# Substitutions in a nanobody against archaeal tyrosine–tRNA ligase

The target, an archaeal tyrosine–tRNA ligase sequence: MDVKVSSKMSKSKPHTSIFIHDDEHVIREKMRRAWCPESIDGNPVLEIARYIIFHEFKEFIVDRPAKYGGSITFASYKELEEAYASKRLHALDLKNAVALYLNKIVEPVREYFKNRKEIMEVLAKQQ

The starting nanobody, numbered sequentially along its chain: QVQLQESGGGLVQPGGSLRLSCIASGRTSSILSMGWFRQVPGKERTFVSGIDWEFGITYYVNSVKGRFTISRDRAKNTVYLQMNSLKPEDTAVYYCAALVEGKPYDYWGQGTQVTVSS

In silico complex, binder last:
């Protein structure tokens, strides 16, 4: 059953292609396949960060091994945008971090709807 | 390992339409996504639109949303860009690009000229 994440998230991003039934593996695959150009304008990965991730979280942490520059914490979308535009943040690291944060958002919503579906099915059988 | 061949460019009046095609050949099973960039002489190549190969998720730069439509035909290893309501600002060389797993660089076609002029 394909159920779009449409309740709370649809108000800000109705064409989002991440579904509540997507487990972490599927989310990571979708992000790995996402087009993430060096440019800012129309960058789909940056749009997810701007309109979804920074809507839900006060900061965005991009983990990297120390040999590749180590972890970066962004307190705002503006800081993330500036780091990416100046090429201080590679597309692969951005995509990995976005996938992680999308799963943080989707996982509790996924479990909420799963539980309500089960409850409704139980109630329907009692009638 | 992947070769890309664009077609469909040309001269068109403002408000007109063109459909670009890009056929991929070679080791196409390694393609993750395909898309279109455009370049005006003297400027950097810029992203226009993309589509992931597995899930069909589409992406557009803001200036083309509602006017351009990207689609794919997996059986033909082909991506299309339907360009409607063309404006002089859309004049550029349009390049097909492919994102391939295991490669440090994207693959590119040779480009096709789109000219929008009255």
């Amino acid at each position: 059953m394909d159920v779009k994440v449409s309740s709370k998230m649809s108000k800000s991003k109705p064409h989002t292609s991440i579904f509540i039934h997507d487990d972490e593996h599927v989310i990571r695959e979708k992000m790995r396949r996402a087009w993430c150009p060096e440019s800012i304008d129309g960058n789909p990965v940056l749009e997810i960060a701007r309109y979804i991730i920074f809507h839900e979280f006060k900061e965005f942490i991009v983990d990297r091994p120390a040999k590749y520059g180590g972890s970066i914490t962004f307190a705002s979308y503006k800081e993330l945008e500036e780091a990416y535009a100046s090429k201080r943040l590679h597309a692969l690291d951005l995509k990995n971090a976005v996938a992680l944060y999308l799963n943080k958002i989707v996982e509790p919503v996924r479990e909420y709807f799963k539980n309500r579906k089960e409850i409704m099915e139980v109630l329907a059988k009692q009638q | 390992q992947v070769q890309l061949q664009e077609s469909g460019g040309g001269l068109v009046q403002p408000g007109g339409s063109l459909r670009l095609s890009c056929i991929a050949s070679g080791r196409t099973s390694s393609i993750l996504s395909m898309g279109w960039f455009r370049q005006v002489p003297g400027k950097e190549r810029t992203f226009v639109s993309g589509i992931d190969w597995e899930f069909g998720i589409t992406y557009y730069v803001n200036s083309v949303k509602g006017r351009f439509t990207i689609s794919r035909d997996r059986a033909k290893n082909t991506v299309y860009l339907q360009m409607n309501s063309l404006k002089p600002e859309d004049t550029a060389v349009y390049y097909c690009a492919a994102l391939v797993e295991g490669k440090p660089y994207d693959y590119w076609g040779q480009g096709t000229q789109v000219t929008v002029s009255s």

Every structure here, and every verdict on binding, is computed rather than measured.

## I31L+F55Y+L99Q

Is binding predicted to get better or worse with I31L+F55Y+L99Q?

Worse, most likely. In the parent sequence, Ile31 (CDR1) grazes target Arg33, Phe55 (CDR2) lies against target Glu29, Lys30 and Arg33, and Leu99 (CDR3) rests on target Trp35. The mutant cannot be placed reliably. Added polarity at two packing positions may be responsible.

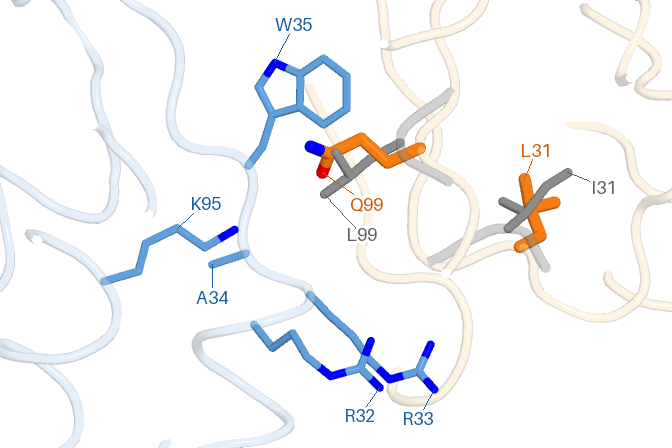
L99Q and I31L overlaid on the parent pose near target Arg33 and Trp35, with old side chains gray, new ones orange and target residues blue. Throughout, dashed lines are the polar contacts of just the one model drawn; the text follows the consensus of the predictions, so the two can differ.

## E54K+F55Y+E101D

Is E54K+F55Y+E101D likely to make the binder stickier?

No, it is predicted to be less sticky, and its pose is uncertain. The parent's Glu54 (CDR2) lies against target Arg33, and Glu101 (CDR3) forms a salt bridge with target Arg32. Lysine could be repelled by these arginines, although the shorter acid or Tyr55's hydroxyl may also contribute.

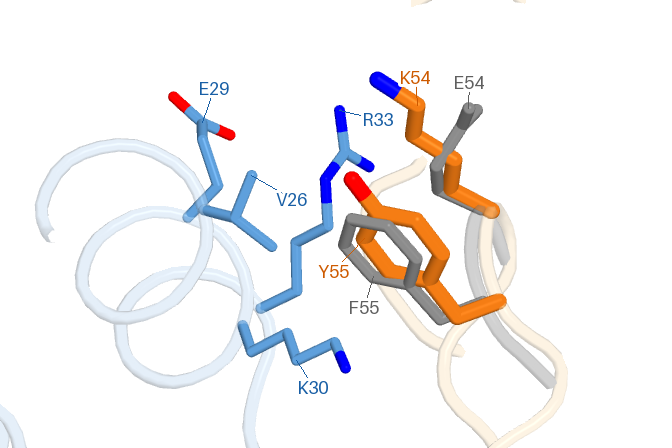
F55Y and E54K overlaid on the parent pose, with target Glu29, Lys30 and Arg33.

## W53T+A98F+K103Y

Gain, loss or no change from W53T+A98F+K103Y?

A predicted gain, so this becomes the parent sequence. In CDR2, Trp53 has no stable contact, whereas Thr53 hydrogen-bonds to target Arg33. The binder's Leu32 backbone and Leu99 also engage that arginine, and Phe55 reaches target Val26. The CDR3 substitutions add no direct contact, making threonine a plausible but unproven source of the gain.

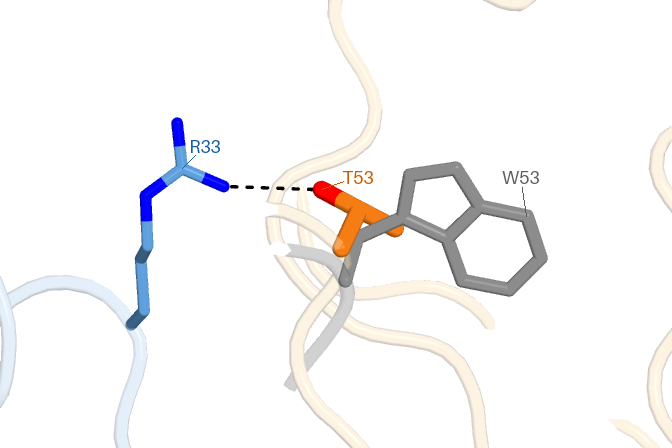
W53T beside target Arg33.

## S29F

Briefly, what is the forecast for S29F?

It impairs predicted binding and leaves no dependable pose. Ser29 in CDR1 has no lasting hold on the target, so contacts do not explain the loss.

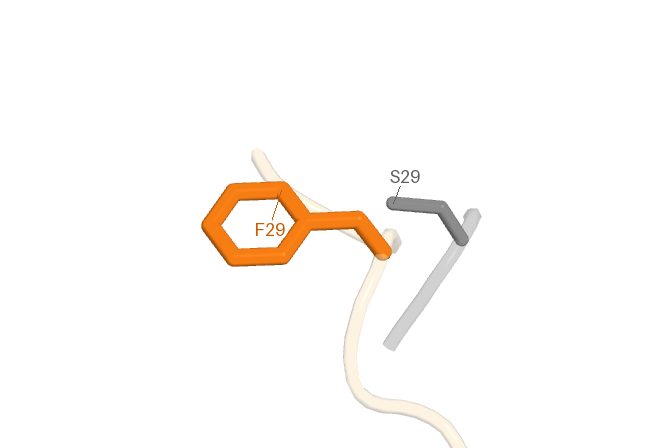
S29F, with no target residue close enough to draw.

## F98A+Y105G

What does F98A+Y105G do to the computed affinity?

It raises predicted affinity, and both CDR3 substitutions are kept. Restored Ala98 only brushes target Trp35, as Phe98 does. Gly105 gives up the tyrosine's packing against target Trp35 and Pro37, and Leu99 leaves target Arg33. Meanwhile, the binder's Ala97 meets target Trp35 and framework Val61 meets target Gly42. Less bulk may let the loop settle better.

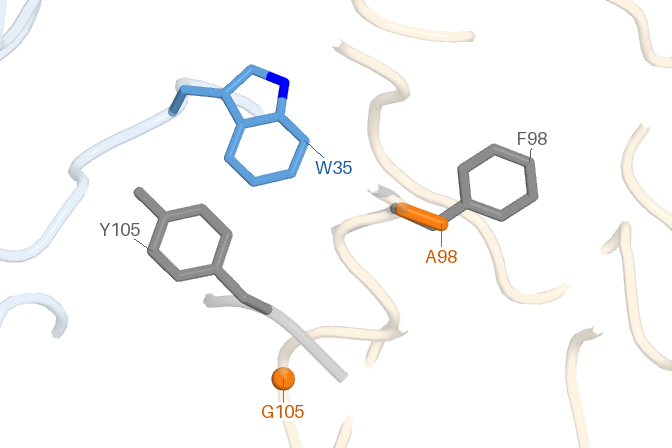
Y105G and F98A near target Trp35, with the old binder overlaid on the new pose.

## L32V+Y103F

What would you expect from L32V+Y103F?

Expect much weaker binding. Leu32 in CDR1 touches target Arg32 and Arg33; valine keeps the packing and backbone hydrogen bond with Arg33 but loses Arg32. In CDR3, Phe103 loses the tyrosine's faint contact with target His90. Leucine's reach may matter, but neither substitution is tested alone.

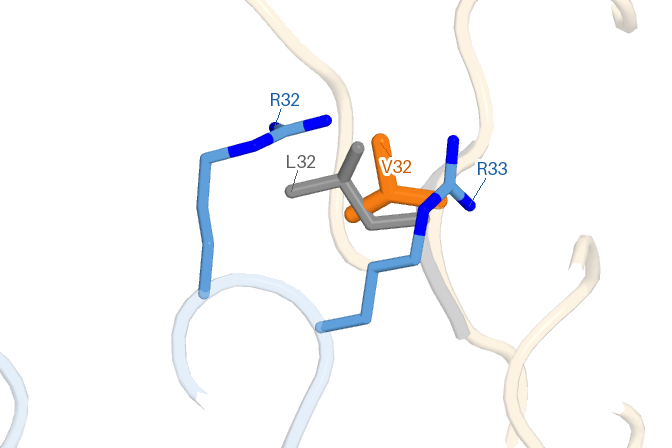
L32V beside target Arg32 and Arg33.

## T58D

Does modelled binding get worse or better with T58D?

Better, most likely, and Asp58 joins the parent sequence. Both threonine and aspartate merely skim target His15 from CDR2. However, neighboring Tyr59 leaves target Ala34 to pack against and hydrogen-bond with target Glu47, suggesting an indirect benefit.

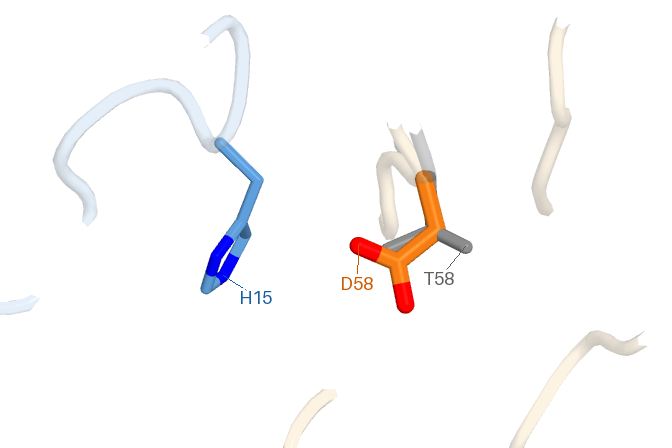
T58D near target His15.

## E101Y

Is E101Y likely to make the binder stickier?

No, likely far less sticky, with no trustworthy pose. Glu101 in CDR3 both packs against target Arg32 and pairs with its positive charge. Neutral, bulky tyrosine cannot form that salt bridge, which probably explains the loss.

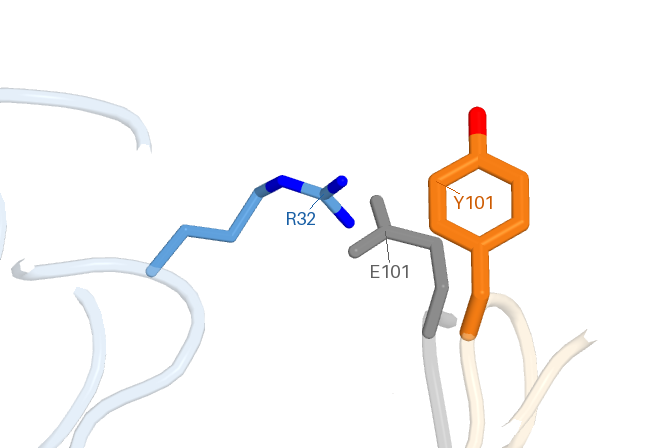
E101Y overlaid on the parent pose beside target Arg32.

## S33E+D58R+L99Y

Gain, loss or no change from S33E+D58R+L99Y?

A large predicted loss, and the binder's position is unresolved. Ser33 in CDR1 hydrogen-bonds to the backbone of target Arg33 and, like Leu99, touches target Trp35. Glutamate and tyrosine could crowd this spot, while Arg58 reverses the charge beside the binder's Tyr59. Their shares cannot be separated.

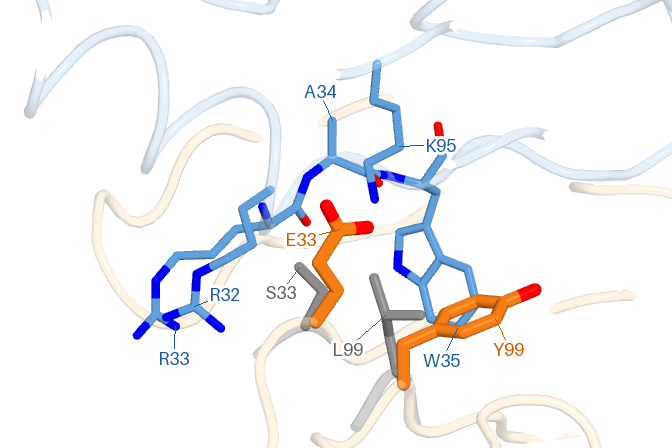
L99Y and S33E overlaid on the parent pose, with target Arg33 and Trp35.

## G35R

In short, what is predicted for G35R?

It severely impairs modelled binding, and no convincing pose emerges. The binder's Gly35, in CDR1, sits just within reach of target Trp35. A long, charged side chain probably intrudes on the space the tryptophan needs.

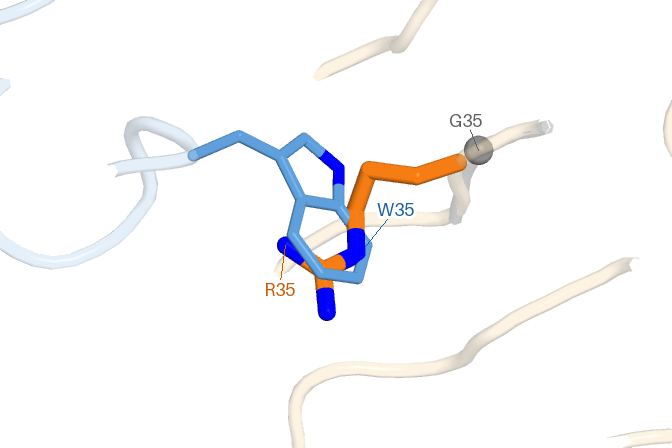
G35R overlaid on the parent pose beside target Trp35.

## I31T+D58T+D106P

What does I31T+D58T+D106P do to the computed affinity?

It lowers predicted affinity. Thr31 grazes target Arg33 as isoleucine does, and Pro106 in CDR3 retains the aspartate's contact with target Trp35. Thr58 brushes target Pro14 instead of His15, while the binder's Tyr59 returns from target Glu47 to Ala34. That reversal fits a role for Asp58 in positioning the tyrosine, though the other substitutions may contribute.

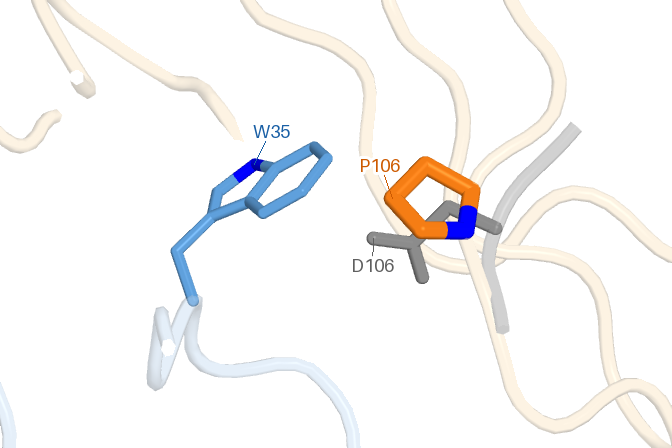
D106P beside target Trp35.

## L32D+E54W+I57L

What would you expect from L32D+E54W+I57L?

Expect far weaker binding, with no reliable placement. Asp32 removes the leucine's hydrophobic surface from target Arg32 and Arg33, and Trp54 replaces an acid beside Arg33 with a bulky ring. Leu57 reshapes the CDR2 side chain that meets target Thr16 and Lys30. Any of these could spoil the fit.

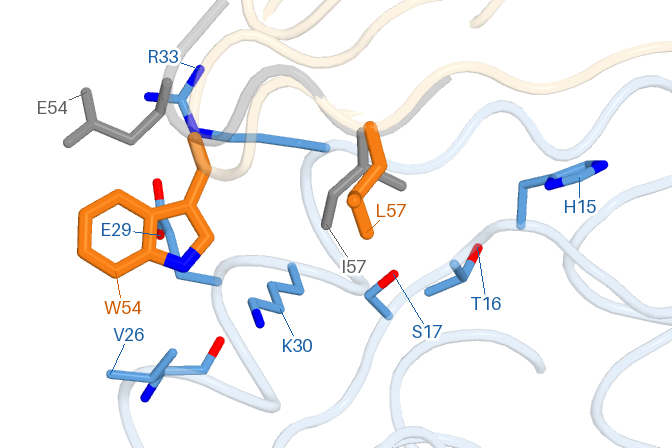
I57L and E54W overlaid on the parent pose, with target Thr16, Lys30 and Arg33.

## G50I+T53E+I57Q

Is binding predicted to get better or worse with G50I+T53E+I57Q?

Much worse, most likely, and this CDR2 mutant has no credible pose. Ile50 adds bulk where glycine grazes target Trp35, Glu53 removes the threonine that hydrogen-bonds to target Arg33, and Gln57 makes a packing side chain polar. Crowding is one possible cause.

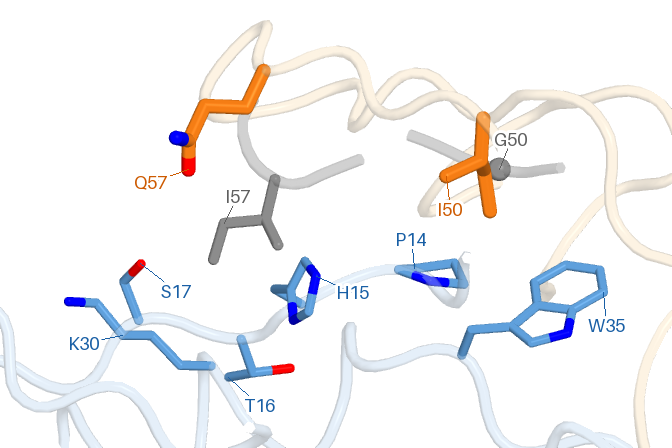
I57Q and G50I, with target Thr16, Lys30 and Trp35.

## G35D

Is G35D likely to make the binder stickier?

No, it is predicted to be far less sticky, again without a settled pose. Both charges now fare badly in place of the binder's Gly35. This suggests that the site beside target Trp35 lacks room, or tolerates buried charge poorly.

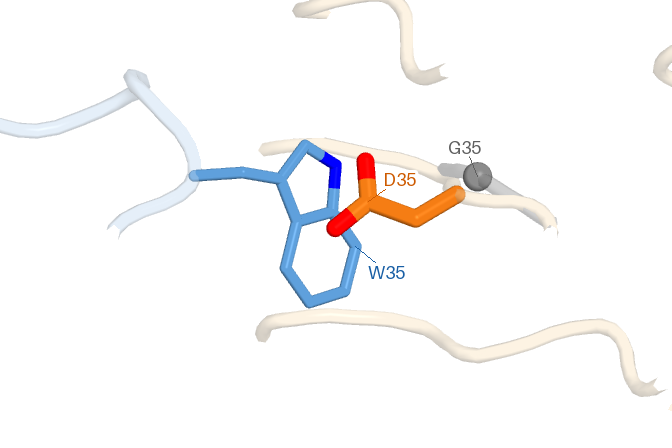
G35D overlaid on the parent pose beside target Trp35.

## L99K+E101D

Gain, loss or no change from L99K+E101D?

A predicted loss. In CDR3, Lys99 still touches target Trp35, and Asp101 keeps the salt bridge to target Arg32 but loses glutamate's packing. The binder's Tyr59 releases target Glu47, which pairs with binder Lys65 instead, and Val61 meets target Asp41. The new contacts apparently do not compensate.

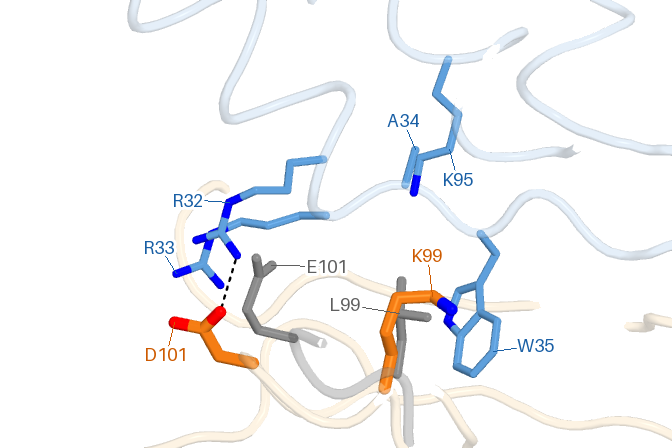
L99K and E101D, with target Arg32 and Trp35.

## What the predictions favor

The best design carries W53T+T58D+K103Y+Y105G: QVQLQESGGGLVQPGGSLRLSCIASGRTSSILSMGWFRQVPGKERTFVSGIDTEFGIDYYVNSVKGRFTISRDRAKNTVYLQMNSLKPEDTAVYYCAALVEGYPGDYWGQGTQVTVSS

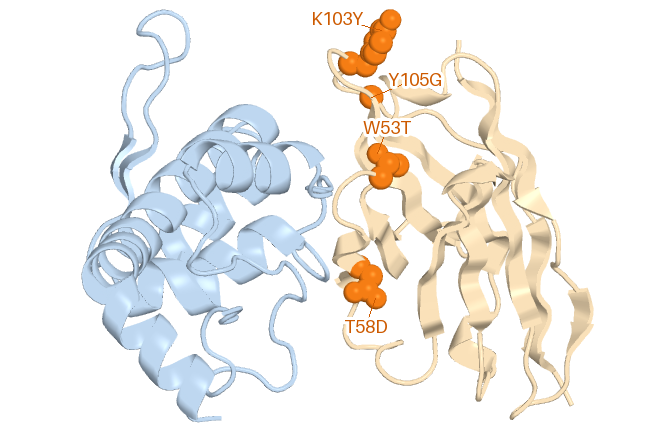
The whole final complex, with the target pale blue, the binder pale orange and side chains that differ from the start as orange spheres.

This design is predicted to bind far better than the start, with moderate confidence in its interface.

Target Trp35 is central, surrounded by the binder's Ser33, Ala97, Leu99, Asp106 and framework Phe37 and Phe47, with a hydrogen bond from the Met34 backbone. The predictions favor hydrophobic packing here, with glycine at binder position 35 and perhaps at 50 and 105.

Target Arg32 and Arg33 appear to want both packing and polar partners: the binder's Leu32 against them, Glu101 for the salt bridge, and small hydroxyl-bearing Ser33 and Thr53 for hydrogen bonds. Binder Phe55 and Ile57 supply nonpolar surface around target Lys30, and Asp58 seems to help Tyr59 reach target Glu47.

Single substitutions argue against a charged side chain at binder position 35, replacing the acid at 101 with tyrosine, and phenylalanine at 29. Combined substitutions warn more tentatively against shortening Leu32, changing Phe55 or Ile57, and making position 99 polar.